User: The target is a type II toxin-antitoxin system RelE/ParE family toxin from Campylobacterales.

Target sequence: MFDVQTLNEQVDNQIKELPVSLRAKFLSNMELLAEFGNKLGEPYVSAFGDGLFELRAKGKEGIARGFFTFQKDKIVIIFHCFIKKSQKTPRNELQKARKILSQIKGGK

Starting nanobody, numbered sequentially along the chain: QVQLVESGGGLVQPGRSLRLSCAASGYILRLYDMAWYRQAPGKQRELVASITVNDKTNYADSVKGRFTISRDNGKNTVYLQMNSLKPEDTAVYYCNVPYLDYWGQGTQVTVSS

The predicted pose of the binder on its target:
Amino acid sequence: MFDVQTLNEQVDNQIKELPVSLRAKFLSNMELLAEFGNKLGEPYVSAFGDGLFELRAKGKEGIARGFFTFQKDKIVIIFHCFIKKSQKTPRNELQKARKILSQIKGGK
Amino acid sequence: QVQLVESGGGLVQPGRSLRLSCAASGYILRLYDMAWYRQAPGKQRELVASITVNDKTNYADSVKGRFTISRDNGKNTVYLQMNSLKPEDTAVYYCNVPYLDYWGQGTQVTVSS
Repeated sequence: MFDVQTLNEQVDNQIKELPVSLRAKFLSNMELLAEFGNKLGEPYVSAFGDGLFELRAKGKEGIARGFFTFQKDKIVIIFHCFIKKSQKTPRNELQKARKILSQIKGGK
Repeated sequence: QVQLVESGGGLVQPGRSLRLSCAASGYILRLYDMAWYRQAPGKQRELVASITVNDKTNYADSVKGRFTISRDNGKNTVYLQMNSLKPEDTAVYYCNVPYLDYWGQGTQVTVSS
């Protein structure tokens, strides 16, 4: 069983700001991630390479997305969360996620 | 997996106080909305109090001013402070994670002379 954590209070706030029913689905999928770890795949998880993964929950308000990485000792760190309600490009969010991930791996 | 365990129920006289606790295990309580429900014999389960992730509270009219919901995210625990208890408060009290249908086993509160 994996230990799913958030990186910091900013990520907690990102999750808290999700619409309530979508947040519940996202939290339920965090439970699946804790249970299955690296075996959890589509449609719940997408892999982006270099240790970057995205947890997803779909609801009426859109798709909640949480970027995460695995660390040793069965730890999962969710380090960036957002909702896509518009046609905005995910490239901005992906670039942000890769920057945060490099900081996690390099500075820590 | 989330597990919810209620405690603190008992038999008390009218006008007295009790504090119920709901210990949550397995997950980060600070990310969940939480609620207390109660069910008296022969009645439907009813919402008593709720608290959001932003600590906004809501109460049933029958308990406003007497009951207070709170939580301690460091201890993964939700509380229900019940003051000025009345016989009508007699019920099994359940804590719950709204929207996910997670329920504890309940704790009995009996208010009787």

Model: The structures and binding changes here are all computed, and none is confirmed by measurement.

User: Are Y27N, L31N, N54E and L100I likely to make the binder stickier?

Model: No, likely less sticky. The mutant has no reliable pose. In the parent, binder L31 nestles against target D12, I15, K16 and L27, and polar asparagine probably suits that partly greasy patch poorly, though the other edits may contribute.

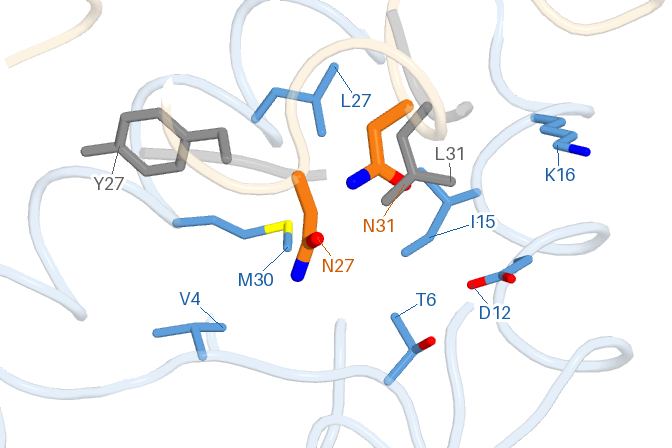
L31N and Y27N overlaid on the parent's pose near target I15 and L27, with old side chains gray, new ones orange and target residues blue. Throughout, dashed lines are the polar contacts of just the one model drawn; the description keeps to bonds found in a majority of the models.

User: I'm worried Y99R with Y102G might wreck binding. Should I be?

Model: No, predicted binding stays about the same. The pose shifts: binder R99 leaves target V20 for a salt bridge with E31 and a hydrogen bond to A24's backbone, perhaps compensating for Y102's lost hold on that glutamate. Binder D33 and V53 also lose target R23. The parent stays.

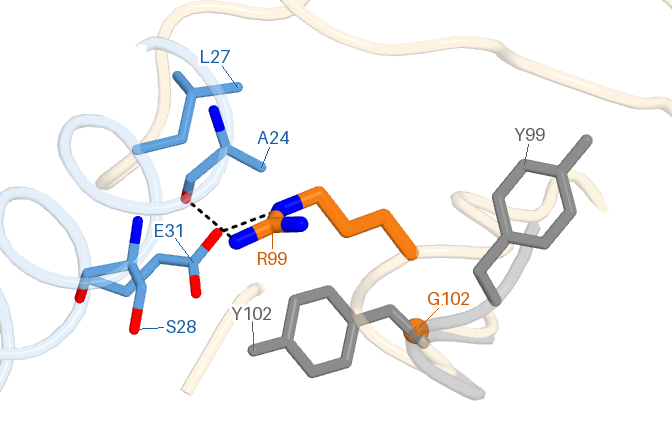
Y99R and Y102G near target A24 and E31, with the parent overlaid on the new pose.

User: Compared with the parent, does D33R with V53W improve binding?

Model: No, predicted binding declines, and the pose is uncertain. Binder D33 normally forms a salt bridge with target R23, so arginine would put like charges together. Tryptophan may also crowd target K16 and R23, where binder V53 rests.

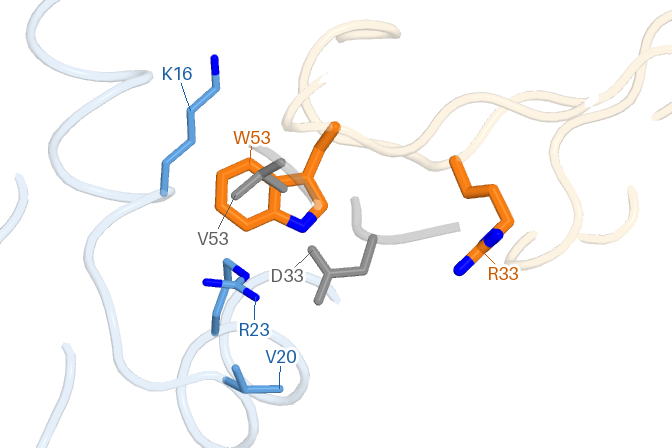
V53W and D33R near target K16, V20 and R23.

User: Does the L31E, V53D mutant bind more tightly than the parent?

Model: No, it is predicted to bind less tightly, with no dependable pose. Both edits replace hydrophobic packing residues with acids. Target K16 and R23 are positive, but the parent's fit probably relies on their greasy stems, and the new glutamate could repel target D12.

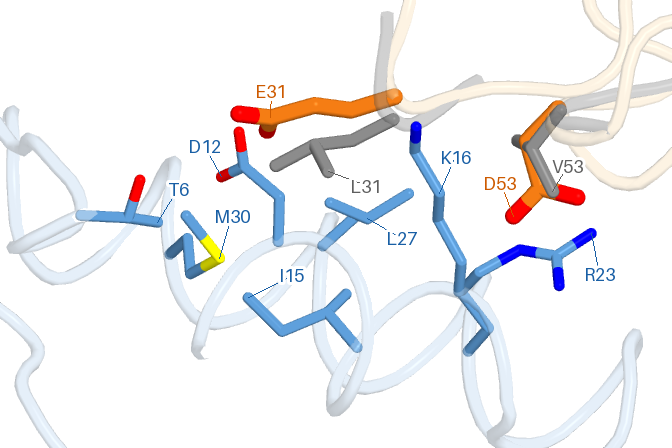
L31E and V53D overlaid on the parent's pose near target D12, K16 and R23.

User: Would Y27H, L31M, V53Y and Y102N make it stickier?

Model: No, likely less sticky. No convincing pose emerges. Binder Y27 and Y102 both lie against target E31 in the parent, and smaller replacements may cover it less well. The packing at binder 31 and 53 changes shape too, so the cause is unclear.

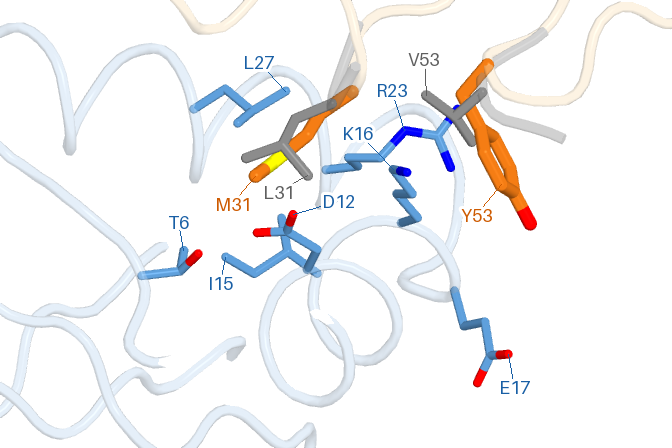
L31M and V53Y near target I15, K16, R23 and L27.

User: Should I worry about Y27I, L31M, Y32R and V53L?

Model: Yes, binding is predicted to worsen. Binder Y32 touches target L27 and hydrogen-bonds to E31, a partner that could suit arginine. Without a trustworthy pose, though, that pairing cannot be separated from the three hydrophobic swaps.

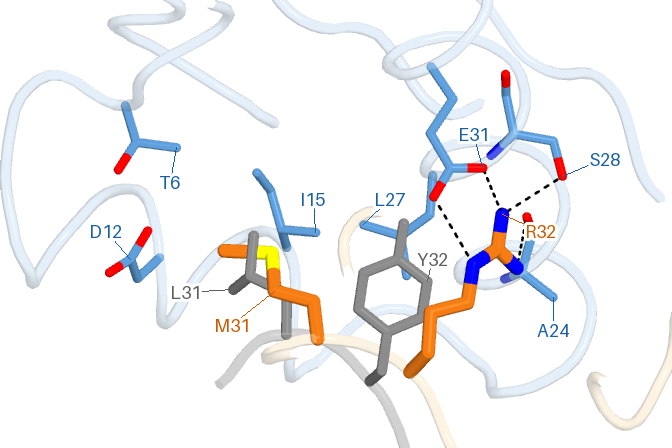
L31M and Y32R near target I15, L27 and E31.

User: Do R30G, D33G, Y99W and Y102L improve on the parent?

Model: No, computed binding declines, and the placement is unresolved. The glycines remove both salt bridges, binder R30 to target D12 and binder D33 to target R23, which plausibly costs a lot. Leucine also cannot make binder Y102's hydrogen bond to target E31.

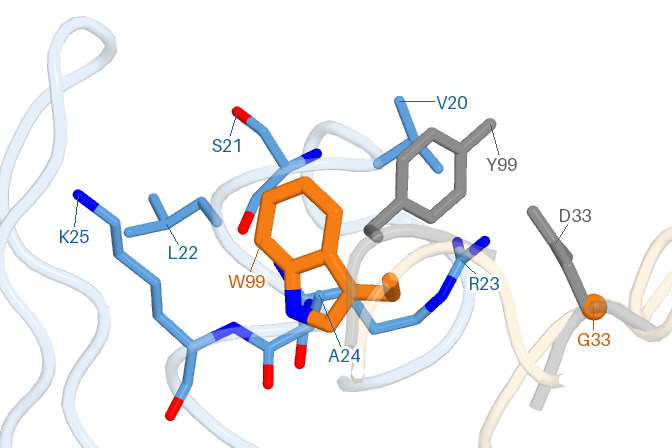
Y99W and D33G overlaid on the parent's pose near target V20 and R23.

User: Does a mutant with Y27H, I28L, Y32E and V53Y bind more tightly?

Model: No, less tightly by prediction, with no settled pose. Y32E puts an acid where the parent hydrogen-bonds to target E31, so repulsion is one possible cause among the four edits.

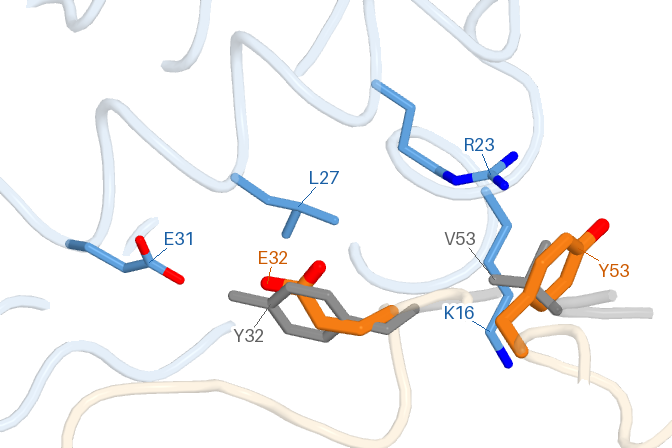
V53Y and Y32E near target K16, R23, L27 and E31.

User: Is Y32R with L100H likely to be stickier?

Model: Yes, likely stickier, and it becomes the parent. Binder R32 keeps the contact with target L27 and turns the hydrogen bond with E31 into a salt bridge, which may explain the gain. Meanwhile binder H100 only grazes target S28 and E31, whereas leucine rested on A24, and binder Y102 lets go of target E31.

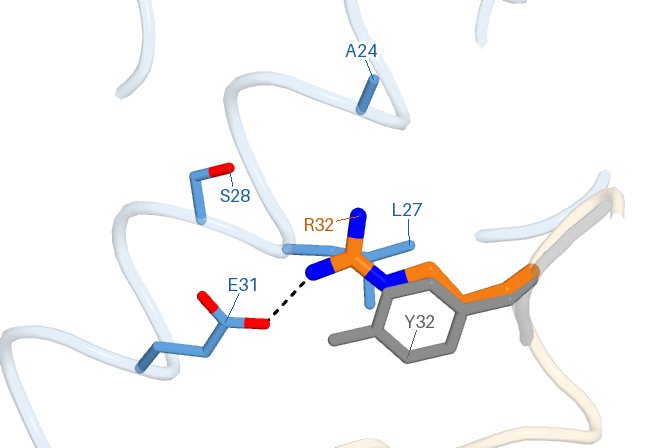
Y32R near target L27 and E31.

User: Could V53Y with Y99V wreck binding?

Model: Yes, binding is predicted to worsen sharply, and the pose becomes unreliable. Valine probably cannot cover target V20, S21 and A24 as binder Y99 does in this parent. Tyrosine at binder 53 may be too bulky beside target K16 and R23.

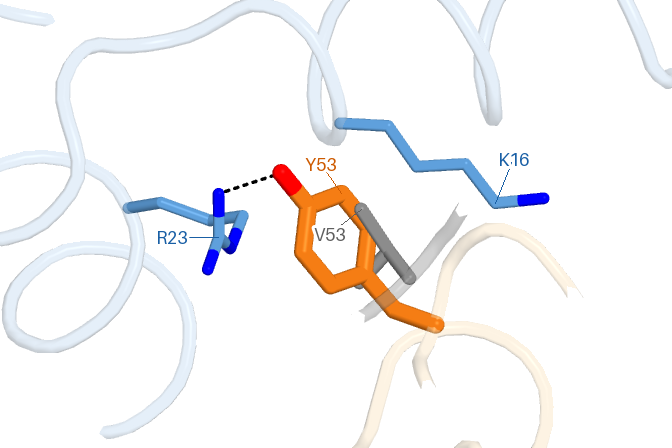
V53Y near target K16 and R23.

User: Against the parent, do R32Y, T52D, K56N and D101N improve binding?

Model: Yes, predicted binding improves, and all four carry forward. Restored binder Y32 trades the salt bridge for a hydrogen bond to target E31. Binder H100 now settles against target A24 and L27, and binder Y102 regains its hydrogen bond to target E31. These neighbors may fit better together, though the other three edits, which make no lasting target contact, could act indirectly.

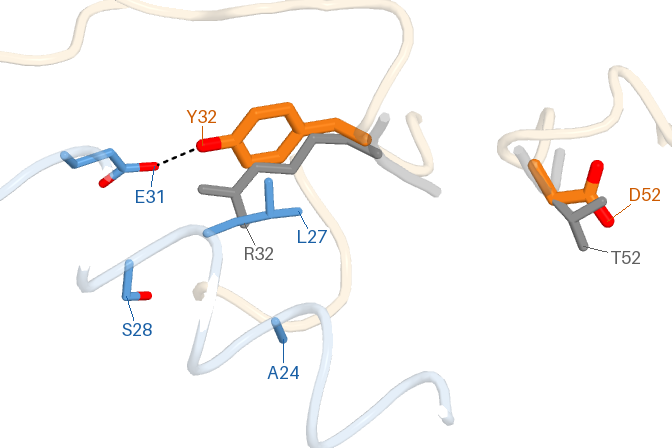
R32Y and T52D, with target A24, L27, S28 and E31.

User: Does adding I28M and N54H give tighter binding?

Model: Yes, it is predicted to bind more tightly, making this the new parent. Binder H54 leans on target K16, where this parent's asparagine has no stable contact, so the ring may add useful packing. Binder M28, like isoleucine, only brushes the target around V4, Q5 and M30.

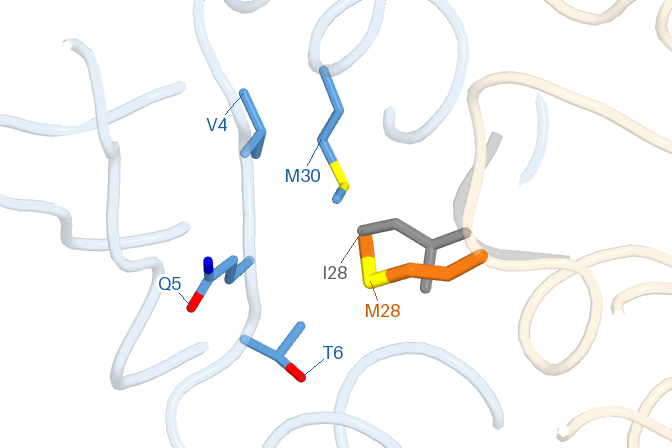
I28M near target V4, Q5, T6 and M30.

User: Are R30S and L31I likely to make it stickier?

Model: No, likely far less sticky. Short, neutral serine loses binder R30's salt bridge with target D12 and hydrogen bond to T6. Binder I31 still fills the hydrophobic patch, exchanging target K16 for M30, so the missing arginine seems the likelier cause.

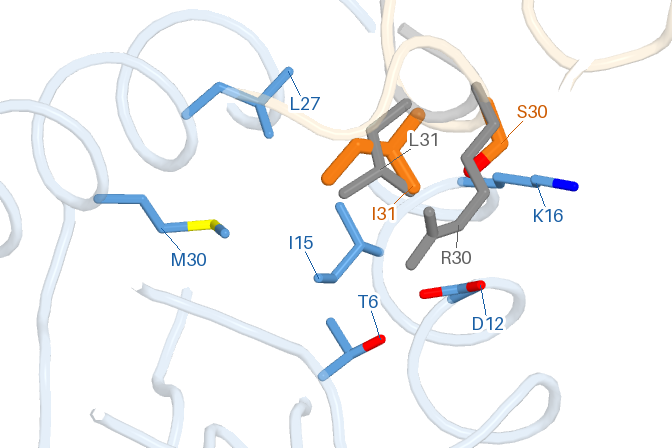
L31I and R30S near target T6, D12, I15 and M30.

User: I'm worried about Y32L with H54R. Should I be?

Model: Yes, predicted binding is much worse. Binder L32 hardly reaches target L27 and cannot hydrogen-bond to E31, while binder R54 only skims target N13, K16 and E17. Binder H100 and Y102 also lose their hydrogen bonds to target S28 and E31, suggesting that Y32 supports its neighbors.

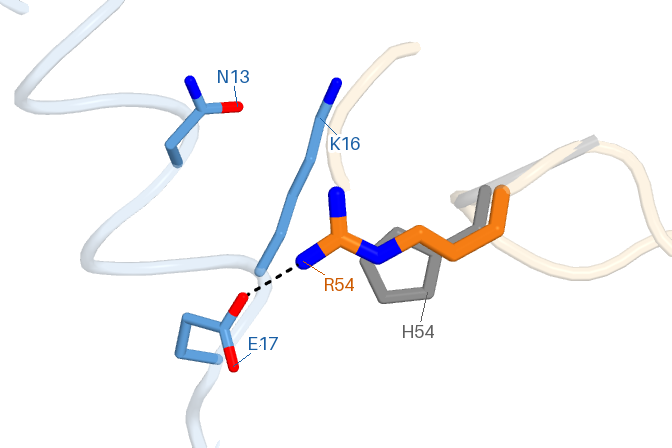
H54R near target N13, K16 and E17.

User: Does R30E with Y102H improve on the parent?

Model: No, predicted binding declines steeply, leaving no credible pose. Glutamate at binder 30 would face target D12, turning attraction into repulsion. The shorter histidine may also miss binder Y102's hydrogen bond to target E31.

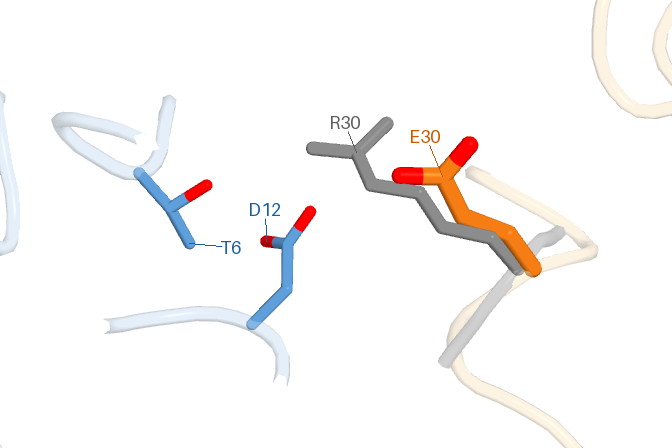
R30E overlaid on the parent's pose near target T6 and D12.

User: Does the M28L, H54Y, P98V, H100F mutant bind more tightly?

Model: No, much less tightly in the prediction. Binder F100 keeps target A24 but loses histidine's packing on L27 and hydrogen bond to S28, which phenylalanine cannot make. Binder Y102 also stops packing against target E31. The other edits change few contacts, although replacing proline could loosen the binder's CDR3 loop.

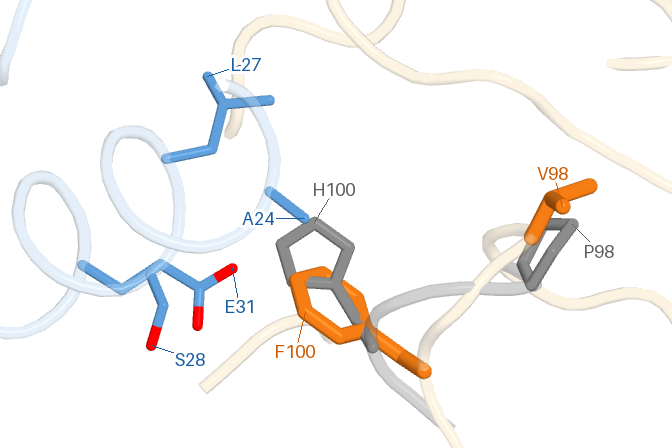
H100F and P98V near target A24, L27, S28 and E31.

User: Would R30S with H54R be stickier?

Model: No, likely far less sticky. Binder R54 stays against target K16 and gains a salt bridge with E17, but binder S30 gives up target T6 and D12. The new charge pair apparently cannot replace the old one.

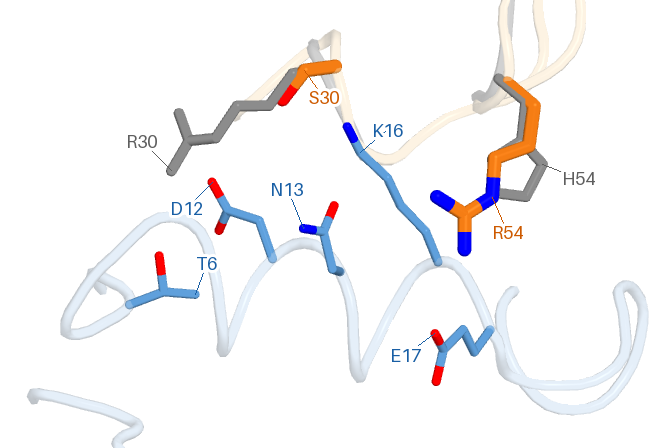
H54R and R30S near target T6, D12, K16 and E17.

User: Might Y32D with H100A wreck binding?

Model: Yes, binding is predicted to worsen greatly. Binder D32 keeps target L27 and pairs with R23, but abandons E31. Binder A100 loses histidine's contacts with target A24, L27 and S28. Those losses along the helix seem to outweigh the added salt bridge.

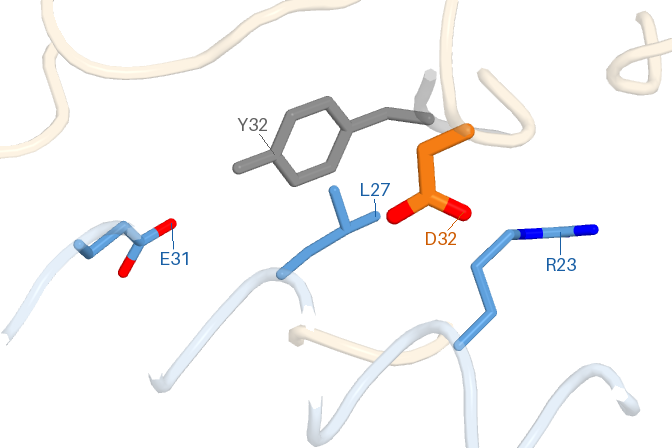
Y32D near target R23, L27 and E31.

User: Compared with the parent, does Y27T with D33L improve binding?

Model: No, computed binding falls sharply, and the pose is in doubt. Binder Y27 only grazes target E31 in this parent, so the likelier problem is that uncharged leucine cannot keep binder D33's salt bridge with target R23.

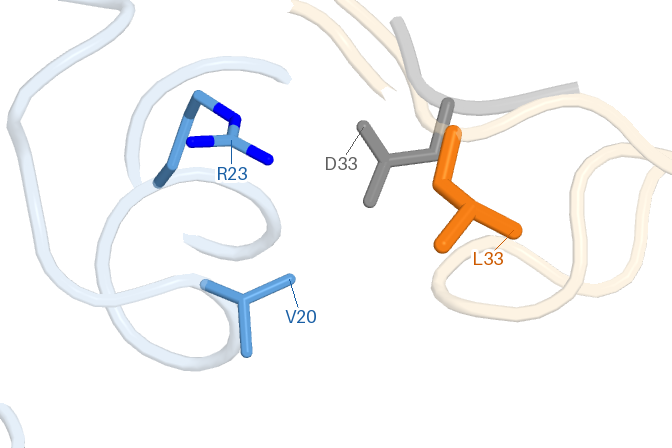
D33L overlaid on the parent's pose near target V20 and R23.

User: Which design comes out best, and what does this target want?

Model: The best is the parent formed by adding I28M and N54H, which also carries T52D, K56N, L100H and D101N. It is predicted to bind far better than the start, with a well-defined interface.

Its sequence: QVQLVESGGGLVQPGRSLRLSCAASGYMLRLYDMAWYRQAPGKQRELVASIDVHDNTNYADSVKGRFTISRDNGKNTVYLQMNSLKPEDTAVYYCNVPYHNYWGQGTQVTVSS

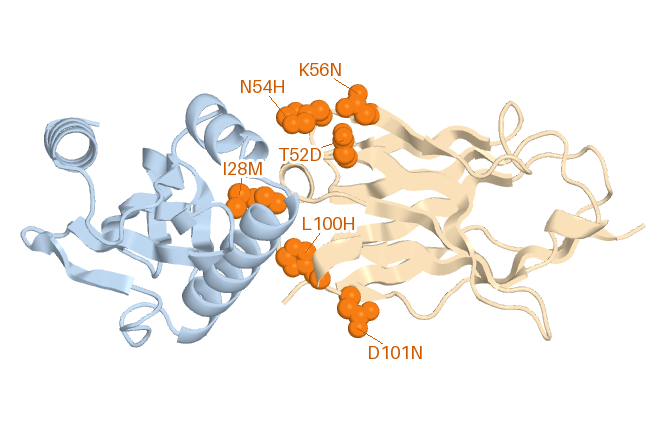
The final complex, with the target pale blue, the binder pale orange and side chains that differ from the start as orange spheres.

The predictions favor two charged anchors: binder R30 against target D12 and T6, and binder D33 against target R23. Between them, they favor compact hydrophobic side chains, with binder L31 on target I15 and L27 and binder V53 against target K16 and R23.

Around target A24, L27, S28 and E31, they favor side chains that both pack and hydrogen-bond, namely binder Y32, H100 and Y102. Arginine is also workable at binder 32. Binder Y99 covers target V20, and binder H54 adds packing on target K16.

They disfavor removing or reversing either anchor, putting polar residues at binder 31 or bulk at 53, and placing acids at 32 or stripping hydrogen bonding from 32 and 100. A new salt bridge elsewhere is no assurance of a gain. Since every mutant combines edits, these preferences for single positions remain inferences.